The starting design is a 118-residue nanobody (VHH), modelled against a largely helical face of a NIPSNAP family protein from Lysobacter.

Target sequence: MPHSQRLIQIRTYQLVPDARDPFHRAFVDEAVPMLRRWQHEIVAFGPSPHAGDAYFLIRAYDDLDDLNARQDAFYGSPEWRQGPRERVLAMIRHYQDAVLWASPETLDDLRRRNPGDAAPTG

Starting design: QVQLVESGGGLVQPGGSLRLSCAASGFPLTEASTTWVRQAPGKGPEWIAVIGGGGKIIRTDSTKGRFTISRDNAKNTLYLQMTSLKPEDTALYYCAKVEKGLKGSYYRGPGTQVTVSS

Every structure and binding outcome here is computed, not measured. Residues are numbered sequentially along each chain, without an antibody numbering scheme.

In CDR1, Ser33 hydrogen-bonds to target Asp72. In CDR2, Lys56 forms salt bridges with target Asp62 and Asp66, Ile58 lies against target Ala69 and Arg70, and Val50 meets target Ala73. CDR3 places Leu102 among target Arg11, Tyr75, Leu89 and Tyr95, and Tyr106 against target Gly76 and Arg81. From the framework, Pro45 and Trp47 reach target Pro78 and Trp38, respectively.

## Serine at 58

Upon p.Ile58Ser, the complex is predicted to form far less readily than with the starting design. Isoleucine covers target Ala69 and Arg70, whereas the serine variant cannot be placed reliably. A small polar side chain probably leaves too little nonpolar surface against this helix.

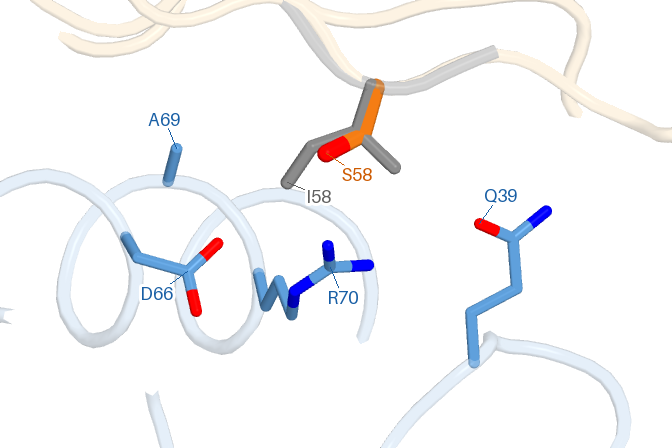
Close-up of p.Ile58Ser laid onto the earlier pose, with the old side chain gray, the new one orange, and target Gln39, Asp66, Ala69 and Arg70 blue. Each close-up shows one of several predicted models, with close polar atoms joined by dashes; the discussion ignores those that don't recur across predictions.

## Alanine at 104

In simulations, the p.Gly104Ala variant is predicted to bind about as favorably as the running best, still the starting design. The backbone hydrogen bond from this CDR3 glycine to target Arg81 gives way to glancing contact with Arg81 and Arg85. That bond seems dispensable here, but alanine offers no advantage and is not kept.

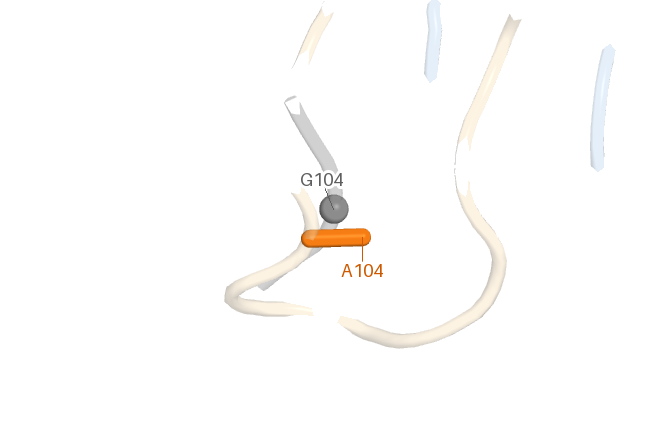
Close-up of p.Gly104Ala, with no target residue near enough to be drawn.

## Histidine at 33

Computed scoring of p.Ser33His places it far below the running best. Serine sits against target Asp72 and hydrogen-bonds to it; with histidine, the model finds no dependable arrangement. The ring may be too large for a position so close to the target helix.

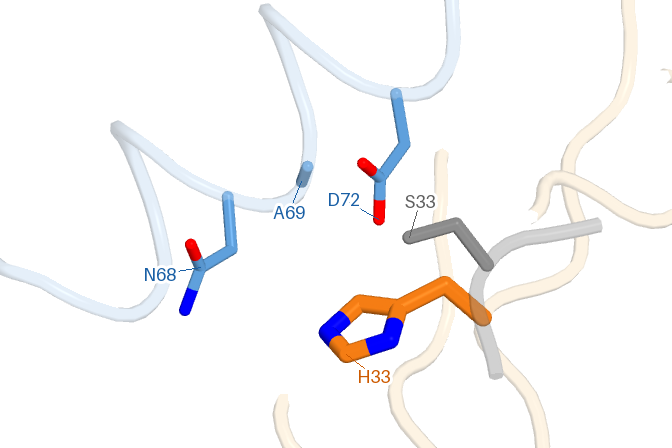
The p.Ser33His change beside target Asn68, Ala69 and Asp72.

## Serine at 98

The predicted effect of p.Val98Ser is roughly neutral for binding. This CDR3 position trades packing against target Gly76 for a hydrogen bond to the backbone of target Asp72. The two interactions may be of similar worth, and valine stays.

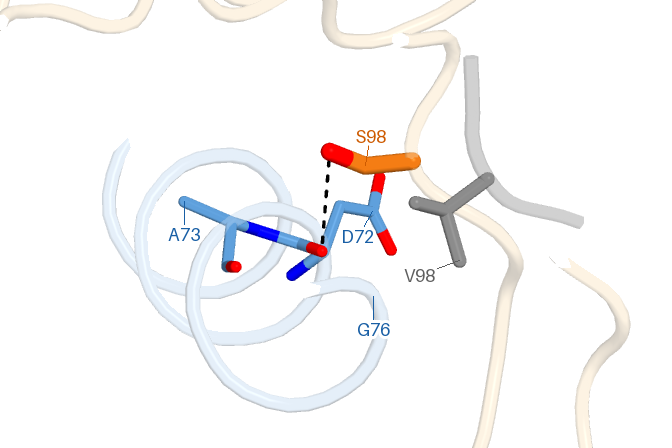
The p.Val98Ser change with target Asp72, Ala73 and Gly76.

## Phenylalanine at 101

Consider p.Gly101Phe: relative to the running best, predicted affinity is lowered. The CDR3 glycine only grazes target Tyr75 and Tyr95. An aromatic ring could in principle stack with these, but the variant has no trustworthy pose. The loop may need glycine's small size or backbone freedom.

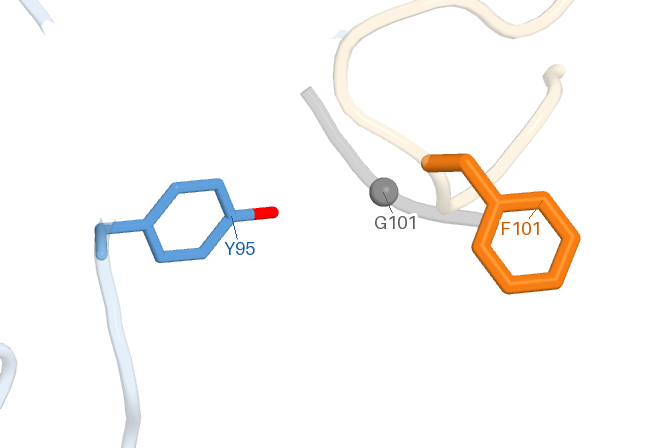
The p.Gly101Phe change near target Tyr95.

## Aspartate at 102

As the predictions stand, p.Leu102Asp is essentially a non-event for binding. Leucine contacts target Arg11, Tyr75, Leu89 and Tyr95, while aspartate retains only Tyr95 of these. The backbone hydrogen bond with target Arg85 survives and another forms with Tyr95, perhaps offsetting the lost packing. Leucine stays.

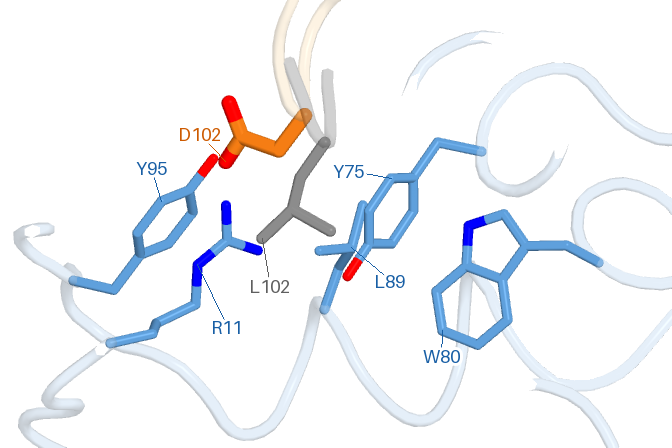
The p.Leu102Asp change among target Arg11, Tyr75, Trp80, Leu89 and Tyr95.

## Threonine at 33

Upon p.Ser33Thr, the modelled complex forms more readily, and this variant becomes the running best. Threonine keeps the hydrogen bond to target Asp72 and adds packing against target Ala69, plausibly through its extra methyl group.

CDR3 adjusts too. Binder Val98 reaches target Ala73, and binder Lys100 gains contact with target Gln71 and a backbone hydrogen bond with Asp72. Meanwhile, binder Pro45 leaves target Pro78, and binder Leu102 leaves target Tyr75 and Tyr95, so the benefit may not be purely local.

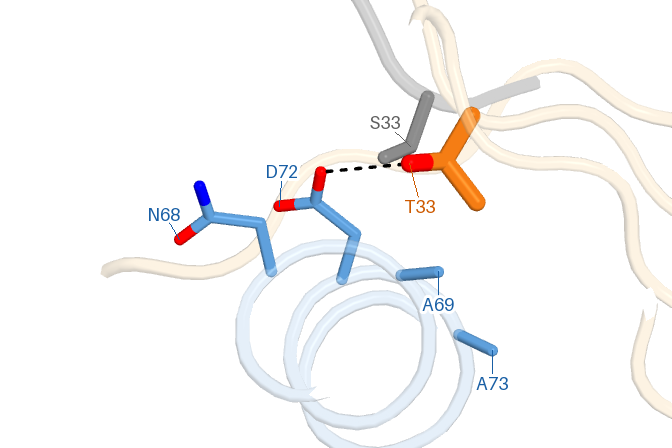
The p.Ser33Thr change beside target Asn68, Ala69, Asp72 and Ala73.

## Phenylalanine at 102

In simulations, the p.Leu102Phe variant is predicted to bind less favorably than the running best, which now carries Thr33. The ring rests on target Leu89 and Tyr95, but the backbone hydrogen bond with target Arg85 disappears. Binder Pro45, Val50 and Tyr106 gain contacts, while Val98 and Lys100 lose their newly acquired ones. Accommodating a rigid ring may cost the loop more than it returns.

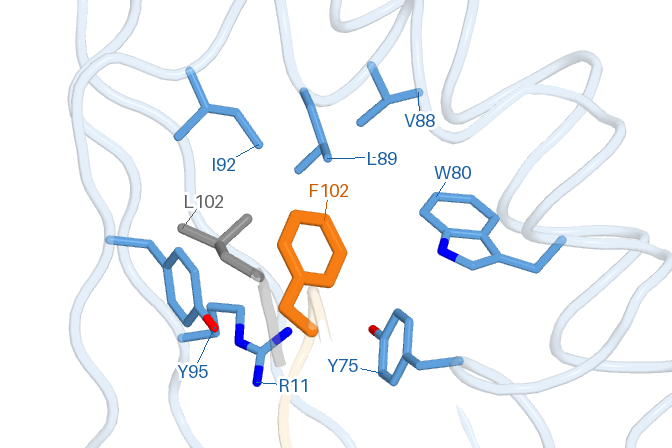
The p.Leu102Phe change, with the old binder laid onto the new pose, among target residues including Tyr75, Trp80, Leu89 and Tyr95.

## Tyrosine at 56

Computed scoring puts p.Lys56Tyr far below the running best. Hydrogen bonds replace lysine's salt bridges with target Asp62 and Asp66, and packing against target Ala69 is lost, as is a backbone hydrogen bond between binder Arg59 and target Gln39. This acidic patch appears to prefer a positive charge, even with target Arg70 nearby.

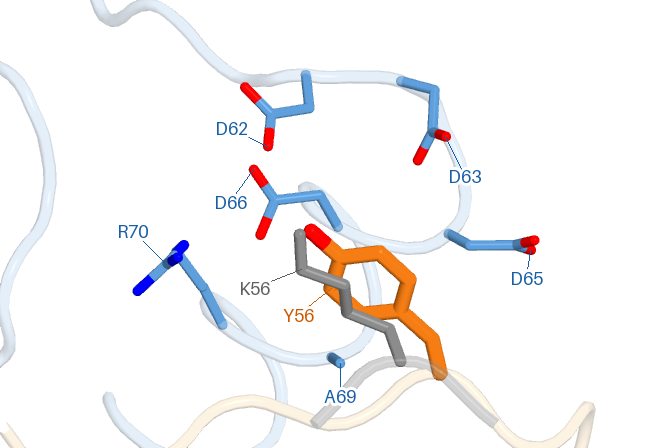
The p.Lys56Tyr change with target Asp62, Asp63, Asp65, Asp66, Ala69 and Arg70.

## Asparagine at 54

The predicted effect of p.Gly54Asn is strongly unfavorable for binding. This CDR2 glycine only brushes target Asp65, and the variant's placement is too uncertain for contacts to explain the loss. The turn may require a backbone shape that glycine adopts most easily.

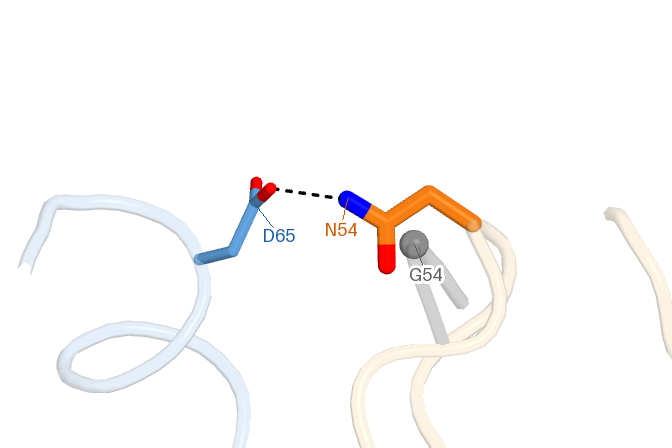
The p.Gly54Asn change near target Asp65.

## Proline at 100

Consider p.Lys100Pro: predicted affinity is raised, and the change joins Thr33 in the running best. Lysine lies along target Gln71, Asp72 and Tyr75, with a backbone hydrogen bond to Asp72, whereas proline hardly reaches Asp72.

The pose shifts, however. Binder Trp47 moves from target Trp38 and Gln39 to Gly76, Ser77 and Pro78, and binder Arg59 loses its backbone hydrogen bond with target Gln39. Proline restricts the backbone, so the gain may come from a stiffer CDR3 or from the new seating.

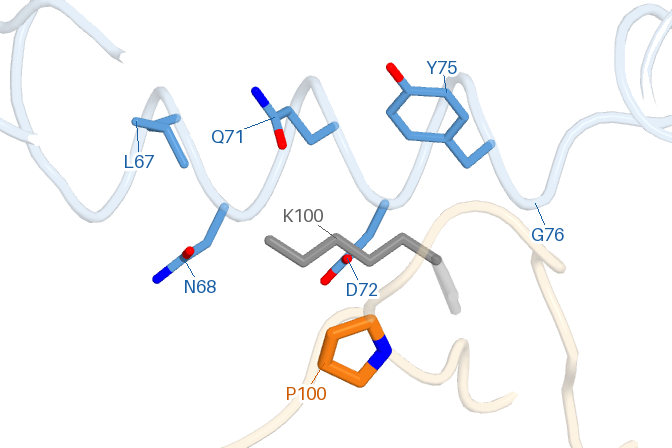
The p.Lys100Pro change with target Leu67, Asn68, Gln71, Asp72, Tyr75 and Gly76.

## Leucine at 58

Going by the model, p.Ile58Leu makes little difference to binding. Leucine keeps the contacts with target Ala69 and Arg70 but drops the one isoleucine now makes with Ala73. An aliphatic side chain of the same size seems to serve about equally well. Isoleucine stays.

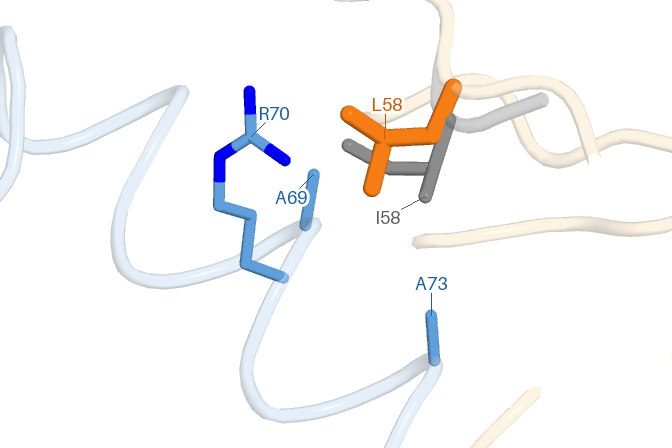
The p.Ile58Leu change beside target Ala69, Arg70 and Ala73.

## Asparagine at 54, with Pro100

Upon p.Gly54Asn in the proline-containing running best, the complex is predicted to form far less readily. Glycine now has a backbone hydrogen bond with target Asp65. Asparagine merely rests against that residue, and binder Lys56 loses its own backbone bond to it. A large loss in both backgrounds suggests that the turn depends on glycine.

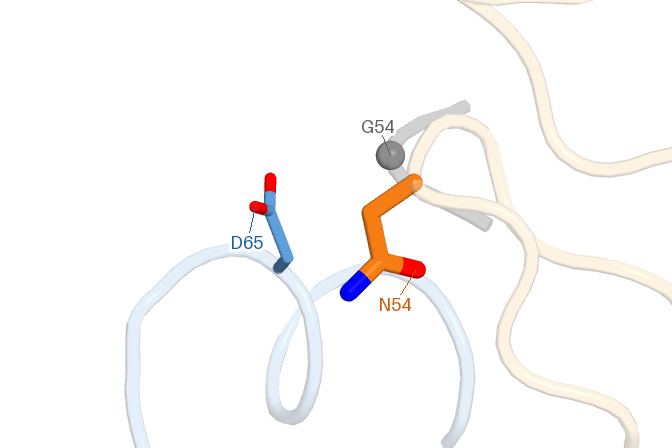
The p.Gly54Asn change next to target Asp65.

## Methionine at 102

In simulations, the p.Leu102Met variant is predicted to bind more favorably than the running best and takes its place. Methionine preserves leucine's current contacts with target Tyr75, Leu89 and Tyr95 and the backbone hydrogen bond with Trp80, while adding packing against target Trp80 and Ile92. Its long, flexible side chain probably fits this hydrophobic pocket more fully than branched leucine does.

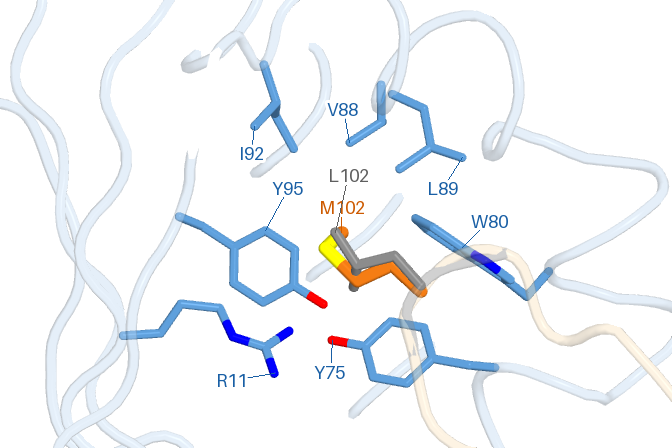
The p.Leu102Met change among target residues including Tyr75, Trp80, Leu89, Ile92 and Tyr95.

## Glutamine at 102

Computed scoring of p.Met102Gln places it far below the running best. Glutamine gains a hydrogen bond to target Arg11 but loses the packing against target Trp80 and Ile92. Burying a polar amide may be costly in this pose. Aspartate is tolerated in the starting design, so any penalty for polarity seems to depend on the loop's seating and the residue replaced.

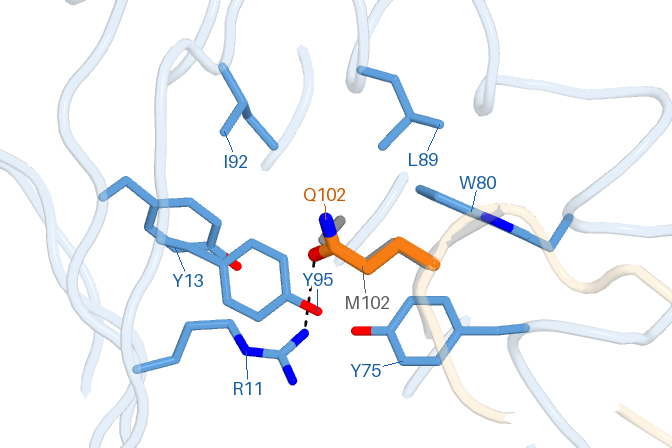
The p.Met102Gln change among target residues including Arg11, Tyr75, Trp80, Ile92 and Tyr95.

## Aspartate at 54

For p.Gly54Asp, the computed effect on binding is strongly unfavorable. Glycine makes its backbone hydrogen bond with target Asp65, while the variant settles into no reliable pose. As with asparagine, the turn may be disturbed, and a negative charge facing the acidic patch could add repulsion.

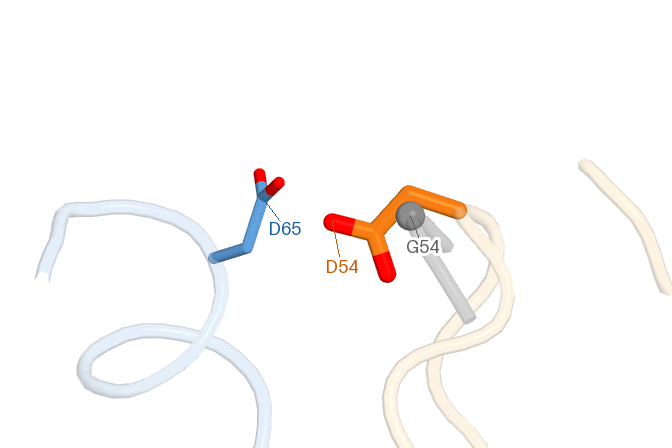
The p.Gly54Asp change near target Asp65.

## Serine at 106

Consider p.Tyr106Ser: relative to the running best, expected affinity is sharply lowered. Tyrosine lies against target Arg81, which serine scarcely reaches. An aromatic face is a good partner for arginine, and its removal likely accounts for the drop, though the ring may also support CDR3.

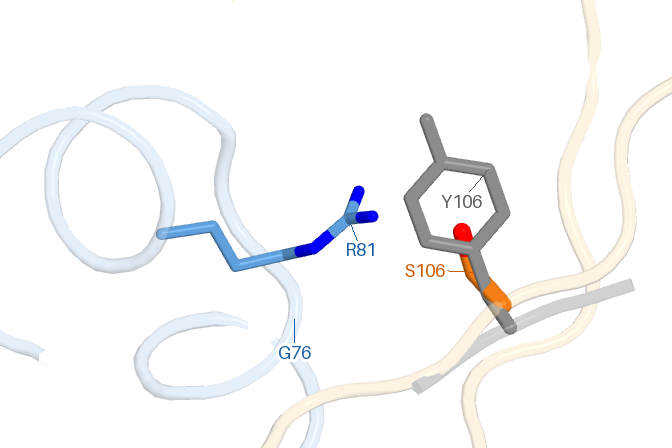
The p.Tyr106Ser change beside target Gly76 and Arg81.

## Aspartate at 101

As the model has it, p.Gly101Asp is a loss for binding. Both residues only skim target Tyr75 and Tyr95, and a faint contact with target Asp72 disappears, so the contacts explain little. Since phenylalanine also fares worse here, a conformational need for glycine is plausible.

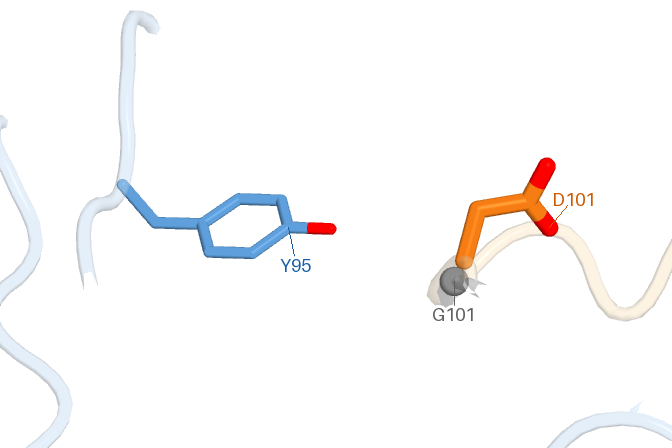
The p.Gly101Asp change near target Tyr95.

## Phenylalanine at 58

Upon p.Ile58Phe, the complex is expected to form less readily than with the running best. Phenylalanine keeps the contacts with target Ala69 and Arg70 and adds Ala73, so lost contact does not explain the result. The flat, bulky ring may fit the helix less comfortably than isoleucine or leucine.

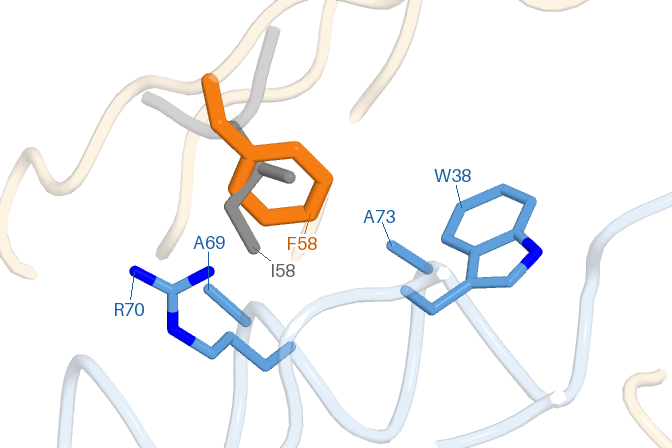
The p.Ile58Phe change with target Trp38, Ala69, Arg70 and Ala73.

## The resulting design

The best design overall carries p.Ser33Thr/p.Lys100Pro/p.Leu102Met. It is predicted to bind far better than the starting design, and its interface is modelled with confidence.

Final sequence: QVQLVESGGGLVQPGGSLRLSCAASGFPLTEATTTWVRQAPGKGPEWIAVIGGGGKIIRTDSTKGRFTISRDNAKNTLYLQMTSLKPEDTALYYCAKVEPGMKGSYYRGPGTQVTVSS

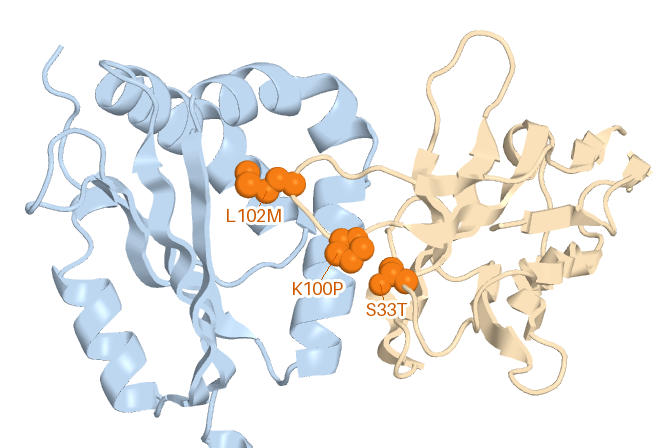
The whole final complex, with the target pale blue, the binder pale orange, and side chains that differ from the start as orange spheres.

## What this target wants

Along the target stretch from Asp65 to Ala73, the predictions favor closely sized side chains. Binder position 33 does best with threonine, which hydrogen-bonds to target Asp72. Position 58 suits isoleucine or leucine against target Ala69 and Arg70. At the acidic end, the models favor binder Gly54, for backbone bonding with target Asp65, and binder Lys56, for a salt bridge with target Asp66.

In CDR3, they favor proline at 100 and glycine at 101, probably for loop shape, and tyrosine at 106 against target Arg81. Position 102 does best with flexible, nonpolar methionine in the pocket formed by target Tyr75, Trp80, Leu89, Ile92 and Tyr95. Binder positions 98 and 104 each tolerate the one small replacement tried. Binder Pro45, Trp47 and Val50 also line the final interface, though no variant tests them.

The predictions argue against replacing binder Gly54 or Gly101, trading the charge at 56 for tyrosine, shrinking 58 or 106 to serine, putting rings at 33, 58 or 102, and exchanging Met102 for glutamine.